Client: How does this nanobody sit on its target, the 50S ribosomal protein L7ae from Bacillota?

Target: MVSELKNGIKVIGLKQSQRAVADGRAKKAFVAKDAEKRVTENFLKLCAEQGVEIELVETMRELGEACEIEVSAAVAVALTEQALTGERPIK

Starting design: EVQLVESGGGLVQPGGSLTLSCAASGFTVSTRQMAWYRQAPGKKRELVAFIITSGDAYYMDSVKGRFTISRDNAKNSVYLQMNSLRAEDTAVYYCAAAHPGEGRNSWGQGTLVTVSS

Backbone model:
């Protein structure tokens, strides 16, 4: 649910989201359906490889609004509670 | 305990078809992001297709139009229909299930698909 972006700690944008997923800090990833597939392809692969759930949002505008920013977003990630404490997730 | 058991692998000729199955236990497949990966000898494991909880399916370019991922909630299973098989599709195929909120997968042991004359 995109409500996790409104009420939680998040990172926004492709580079920050990729880093969060690669570092094991990601709880859930959000990807806009209208984002260019070439741009998001590696991110989707990384999420699936790491077991990070993906939720689709219809448009980049809607994702930006869910993140409470005044611009569109192609990708965002909700962070785990361990990321909030600086600890790595339990494997 | 989450368990995933793949089946349906075998030897098939180029141009042939094969259906892989992944039987899940310990969770309901519709509540999880599910994926198929494959690993060819000497190569790293690569994503093939995945289906998210909404039911939307995604495919890597190398398999689009030839492979279909689906799920059957009554059998608690996920399938990979493979058509128009090529030698390059030869690999061990793995089923994966995402753990909600943990950022990790559970994996099956894999099923071998060999595409050869």
């Amino acid at each position: 649910m995109v409500s996790e972006l409104k009420n939680g700690i998040k990172v926004i944008g492709l580079k920050q989201s990729q880093r969060a997923v690669a570092d094991g800090r990601a709880k859930k990833a959000f990807v806009a359906k209208d984002a260019e597939k070439r741009v998001t392809e590696n991110f989707l692969k990384l999420c699936a490889e790491q077991g990070v759930e993906i939720e689709l949002v219809e448009t980049m505008r809607e994702l930006g609004e869910a993140c409470e920013i005044e611009v569109s977003a192609a990708v965002a990630v909700a962070l785990t509670e361990q990321a909030l404490t600086g600890e790595r997730p339990i494997k | 305990e989450v368990q995933l058991v793949e089946s349906g692998g075998g030897l098939v000729q180029p141009g042939g078809s094969l259906t892989l199955s992944c039987a899940a236990s310990g969770f309901t497949v519709s509540t999880r992001q599910m994926a198929w990966y494959r690993q060819a000898p000497g190569k790293k494991r690569e994503l093939v297709a995945f289906i998210i909880t909404s039911g939307d399916a995604y495919y890597m370019d190398s398999v689009k139009g030839r492979f279909t991922i689906s799920r059957d909630n009554a059998k608690n299973s996920v399938y990979l229909q493979m058509n128009s098989l090529r030698a390059e599709d030869t690999a061990v195929y793995y089923c994966a299930a995402a753990h909600p909120g943990e950022g990790r997968n559970s994996w099956g042991q894999g099923t071998l698909v060999t595409v050869s004359s």

Consultant: The structures and binding effects here are all computed predictions, not measurements. Numbering runs sequentially along each chain, with no antibody scheme.

The binder covers a target helix and the neighbouring loop and strand. Its CDR1 Gln33 hydrogen-bonds to the backbone of target Val52 and Ile54. In CDR2, Phe50 and Ile52 cover a hydrophobic patch of target Leu44, Ile54 and Leu56. Framework Tyr37, Leu47 and Met60 meet the helix, while CDR3 Arg104 pairs backbone to backbone with target Gly51.

Client: What happens with G103N and L105 in place of Asn, the swap N105L?

Consultant: Together they are predicted to strengthen binding, and both are kept. The old residues only grazed the target. Now Asn103 hydrogen-bonds to the backbone of target Gly24, and Leu105 rests against target Gly51. Binder Lys64 gains a salt bridge to target Glu41, while binder Arg104 loses its backbone bond. Neither swap can take the credit alone.

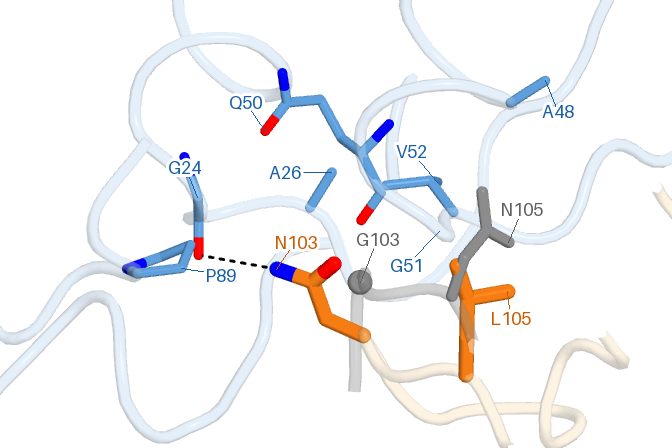
G103N and N105L near target Gly24 and Gly51, with old side chains gray, new ones orange and target residues blue. Only one of the repeated predictions is pictured each time, with dashes for its possible hydrogen bonds; the text counts only contacts that most of the models share.

Client: And N103F?

Consultant: It is predicted to weaken binding relative to the best design so far, so Asn103 stays. The ring lies against target Gly24 and Pro89 but cannot make the hydrogen bond. This spot probably suits something smaller or more polar.

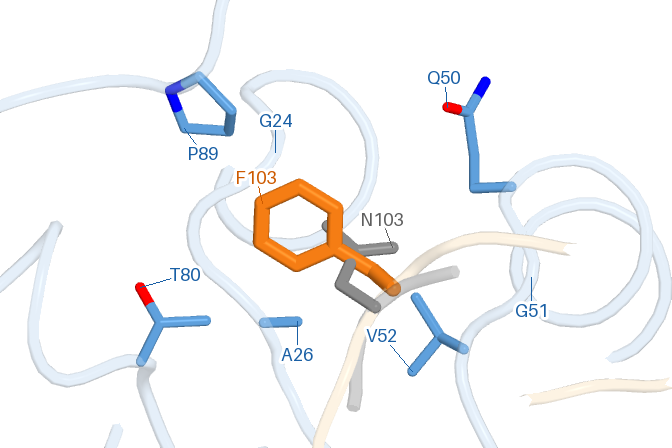
N103F beside target Gly24 and Pro89.

Client: How about E102Y with N103G?

Consultant: Predicted binding is about the same, and neither is adopted. Glu102 brushed target Lys27 and Gly51, whereas tyrosine finds no lasting partner. Glycine gives up the bond to target Gly24, which hints that this bond is dispensable, though new contact between binder Gln33 and target Glu53 could compensate.

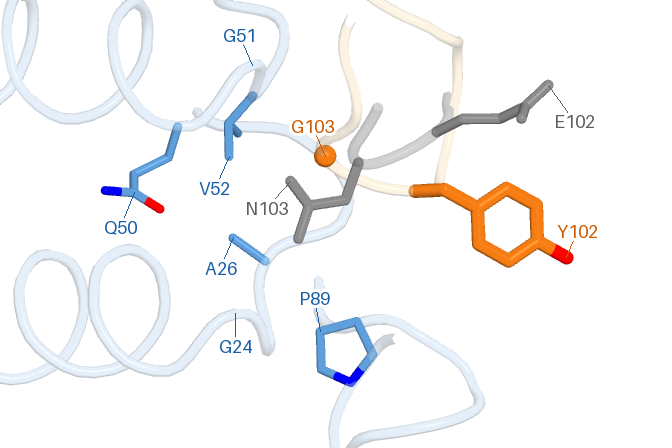
E102Y and N103G, with target Gly24, Gln50 and Gly51.

Client: What do Y58E and R104K do?

Consultant: This pair is predicted to weaken binding and is dropped. Binder position 58 trades packing against target Leu44 for a salt bridge to target Lys37. Lys104 bonds to the backbone of target Gln50, where arginine only skimmed Gly51. Binder Asp61 and Lys64 lose their salt bridges to target Lys45 and Glu41, so the new polar contacts may not repay what is lost.

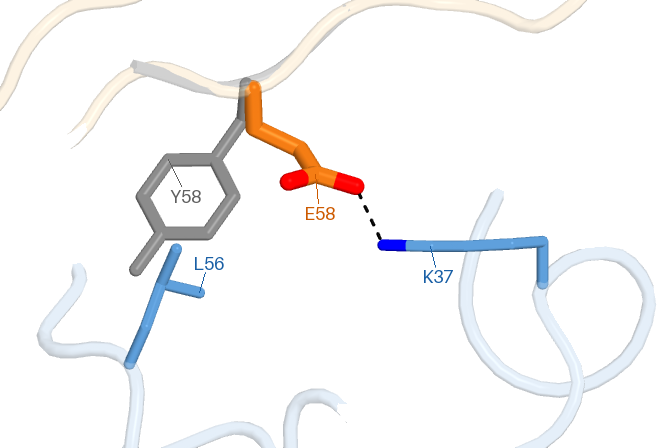
Y58E near target Lys37 and Leu56, with the old binder laid onto the new pose.

Client: What about P100R?

Consultant: No real change in binding is predicted, so Pro100 remains. Either residue makes only glancing contact with target Glu53, and the opposite charges form no salt bridge.

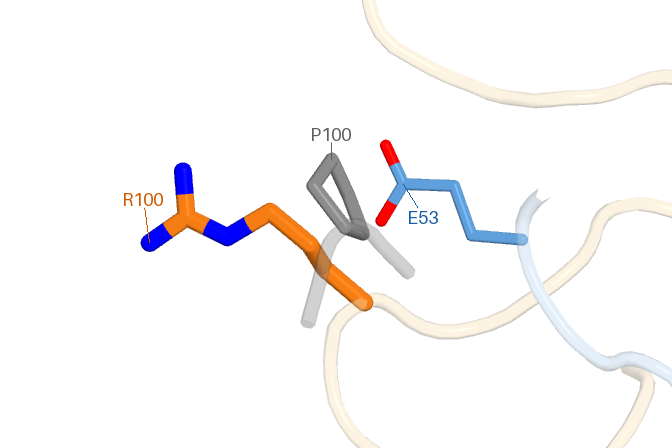
P100R beside target Glu53.

Client: And the trial with F50P and Y59H?

Consultant: It is predicted to weaken binding greatly, and both swaps are discarded. Phe50 lay against target Leu44, Lys45, Ala48 and Ile54, and proline holds none of them. Binder position 59 just shifts its light touch from target Lys45 to Lys37, and the salt bridges from binder Asp61 and Lys64 disappear. Losing the ring is the likely cause, and proline may also distort the binder's strand, but the swaps are not separated.

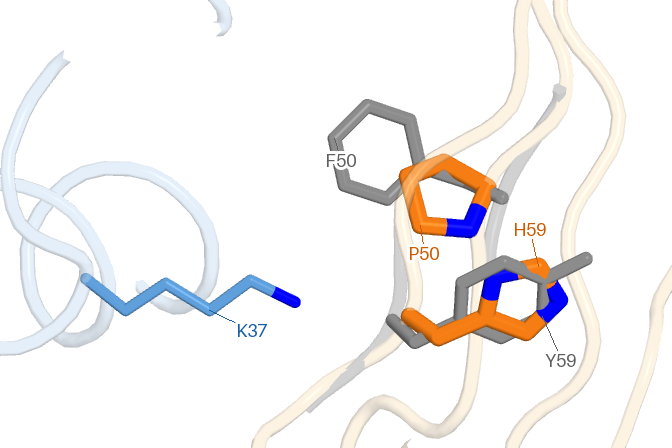
F50P and Y59H with target Lys37, the old binder overlaid on the new pose.

Client: How do Y58L and E102W fare?

Consultant: They are predicted to weaken binding, so neither stays. Leu58 keeps tyrosine's contact with target Leu44 and adds Leu56, while Trp102 loses even glutamate's faint contacts. Binder Phe50 comes away from target Lys45 and Ala48, and binder Leu47 from target Glu49. A poorer fit along the helix may outweigh the added contact.

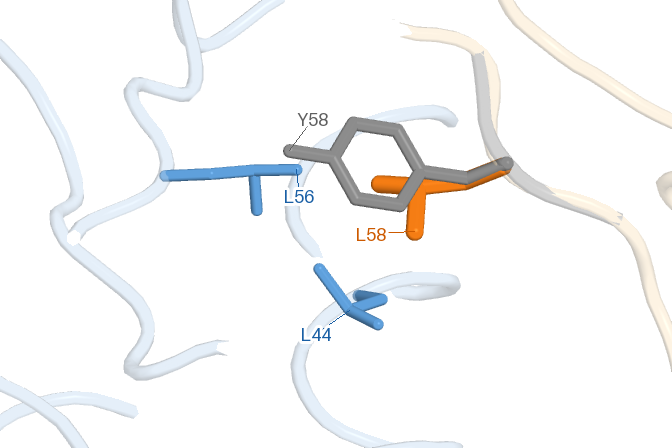
Y58L near target Leu44 and Leu56, the old binder overlaid on the new pose.

Client: What does N103S do?

Consultant: Serine is predicted to strengthen binding and is carried forward. The hydrogen bond moves from the backbone of target Gly24 to that of target Gln50. The short hydroxyl side chain plausibly fits the end of the helix, where backbone carbonyls are often free to accept a bond.

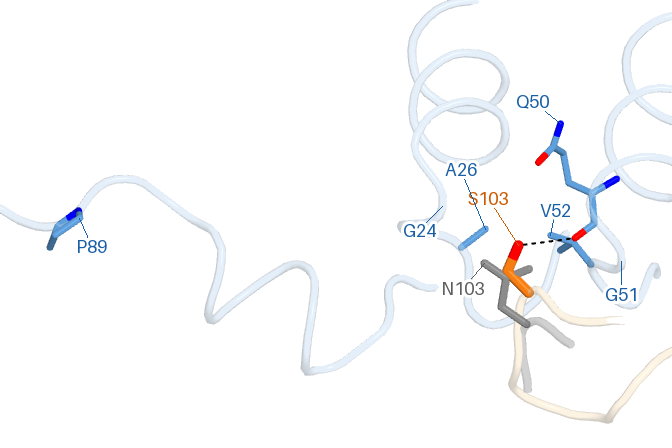
N103S with target Gly24 and Gln50.

Client: And T53S?

Consultant: This swap is predicted to strengthen binding, and it joins the best design so far. Neither residue has a stable contact with the target. Elsewhere, binder Arg104 gains a backbone bond with target Gln50, and binder Phe50 loses touch with target Ile54. These contacts do not clearly explain the gain.

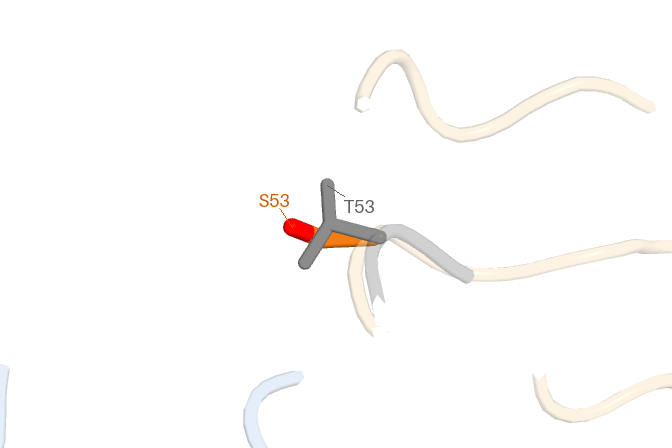
T53S, with no target residue close enough to draw.

Client: What comes of S53G with Y58F?

Consultant: The two are predicted to strengthen binding, and both are retained. Binder position 53 still has no steady partner. Phe58 lies against target Leu44 as tyrosine did, and binder Phe50 regains target Ile54 while leaving Lys45. Shedding the hydroxyl may suit the hydrophobic patch, or glycine may let CDR2 settle; this trial cannot say which.

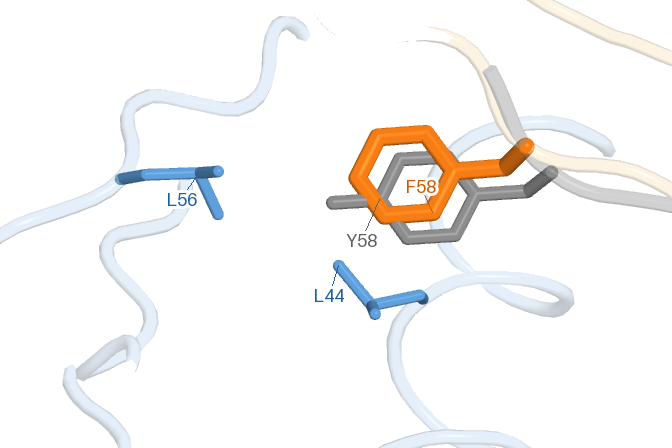
Y58F beside target Leu44 and Leu56.

Client: What about R104Y?

Consultant: Binding is predicted to hold level, and Arg104 stays. Both residues bond to target Gln50 backbone to backbone, which probably explains why the side chain matters little.

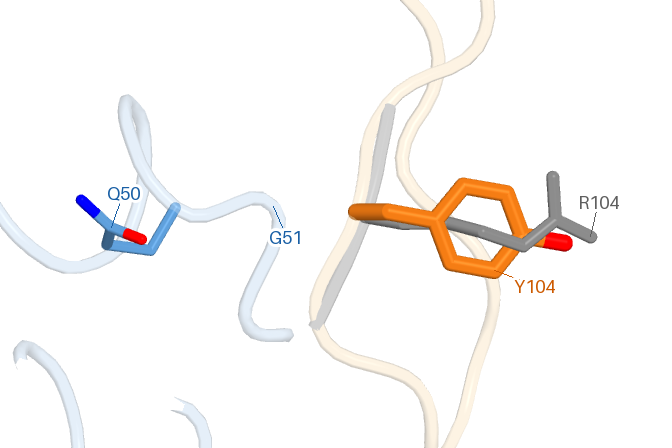
R104Y near target Gln50 and Gly51.

Client: And G101P with L105K?

Consultant: That combination is predicted to weaken binding and is set aside. Pro101 presses on target Lys27, which glycine only brushed. Lys105 keeps leucine's contact with target Gly51 and adds a bond to the backbone of target Glu49. However, binder Ser103 and Arg104 both lose their bonds to target Gln50. A stiffer loop or the new charge could be responsible.

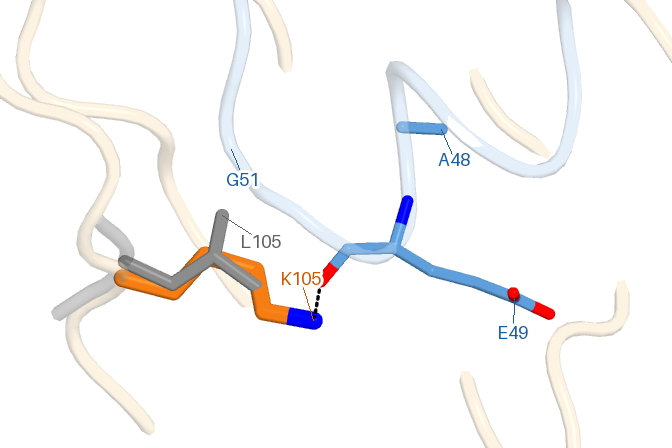
L105K near target Glu49 and Gly51.

Client: How does F50T turn out?

Consultant: It is predicted to weaken binding sharply, so Phe50 remains. The ring spanned target Leu44, Ala48 and Ile54, but threonine reaches only Ala48, and binder Met60 loses target Lys45. As a lone swap, this is good evidence that the patch needs a large hydrophobic side chain here.

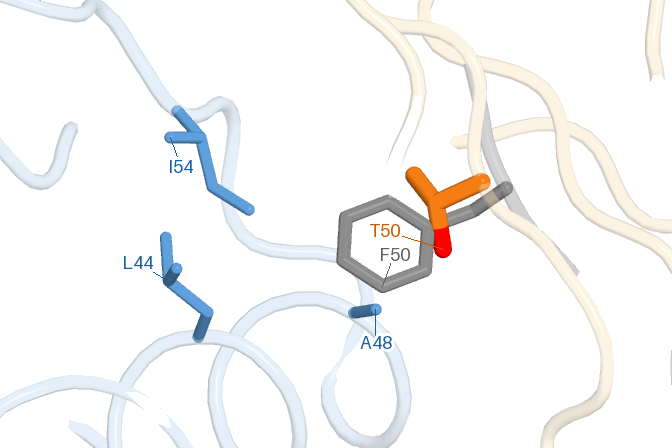
F50T with target Leu44, Ala48 and Ile54.

Client: What happens with P100N?

Consultant: Predicted binding hardly moves, and the swap is not kept. Asparagine sits more closely against target Glu53 than proline does, but as with arginine, this position seems to offer little.

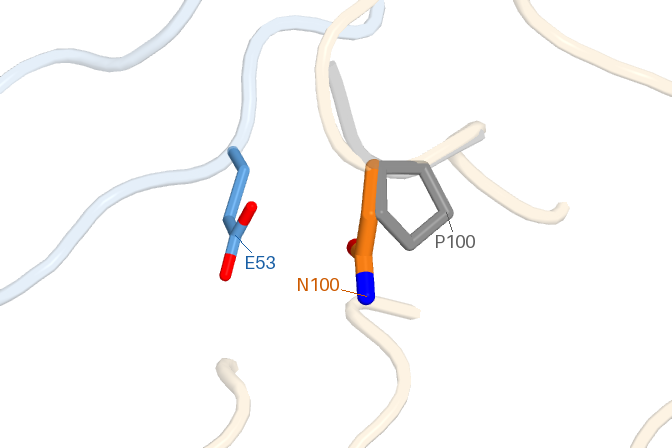
P100N beside target Glu53.

Client: And I52V with L105Q?

Consultant: They leave predicted binding essentially unchanged and are passed over. Valine covers target Ile54 and Leu56 as isoleucine does. Gln105 keeps the contact with target Gly51 and adds a bond to the backbone of target Glu49, which perhaps only repays the cost of taking a polar group out of water.

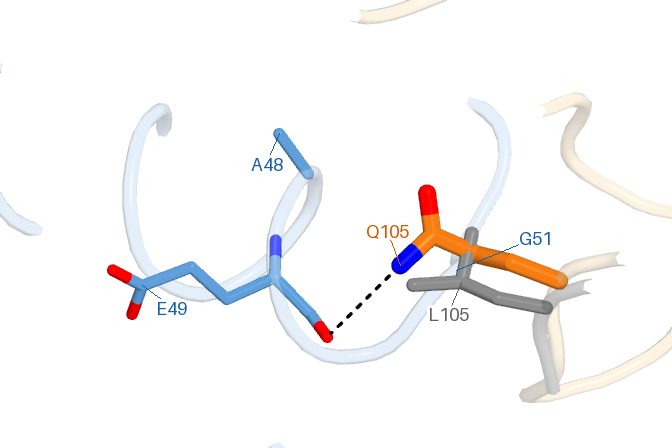
L105Q near target Glu49 and Gly51.

Client: What do F58Y and L105R do?

Consultant: They are predicted to weaken binding by a wide margin and are rejected. Tyr58 still meets target Leu44, and Arg105 keeps target Gly51 while adding the same backbone bond as glutamine, so the contacts do not explain the drop. Both trials with a positive charge at binder position 105 fare worse, but each includes another swap, here the returning hydroxyl.

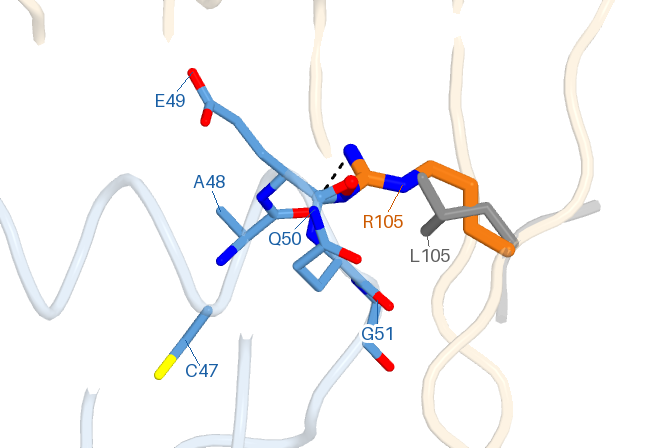
L105R with target Ala48, Glu49 and Gly51.

Client: Which design comes out best overall?

Consultant: The one carrying T53G, Y58F, G103S and N105L relative to the start. It is predicted to bind far more strongly, and its interface is modelled with confidence.

Final design: EVQLVESGGGLVQPGGSLTLSCAASGFTVSTRQMAWYRQAPGKKRELVAFIIGSGDAFYMDSVKGRFTISRDNAKNSVYLQMNSLRAEDTAVYYCAAAHPGESRLSWGQGTLVTVSS

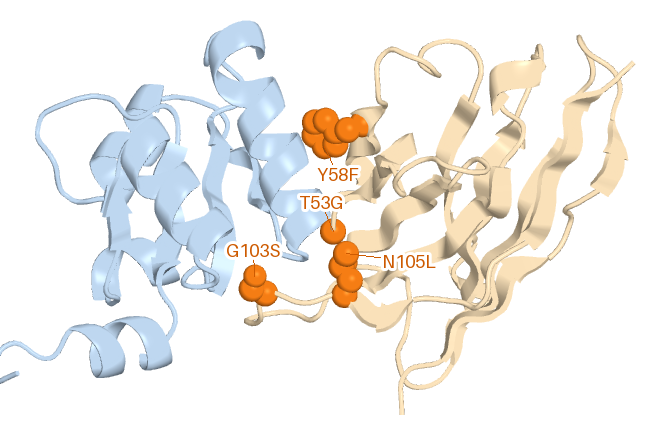
The final complex, with the target pale blue, the binder pale orange and side chains that differ from the start as orange spheres.

Client: So what does this target want from a binder?

Consultant: The predictions favor hydrophobic cover over target Leu44, Ala48, Ile54 and Leu56. That means binder Phe50 above all, flanked by Phe58 and a branched aliphatic residue at 52. They also favor hydrogen bonds to exposed target backbone, from binder Gln33, Tyr37, a small serine at 103 and the main chain at 104. Binder Leu105 against target Gly51, and glycine at binder position 53, belong to the best design, though each arrived with another swap.

In the binder, avoid shrinking Phe50 or putting a bulky ring at 103. Paired swaps also cast doubt on glutamate or leucine at 58, proline at 101 and positive charge at 105. An extra hydrogen bond or salt bridge is no assurance of stronger predicted binding, especially if existing contacts along the target helix are lost.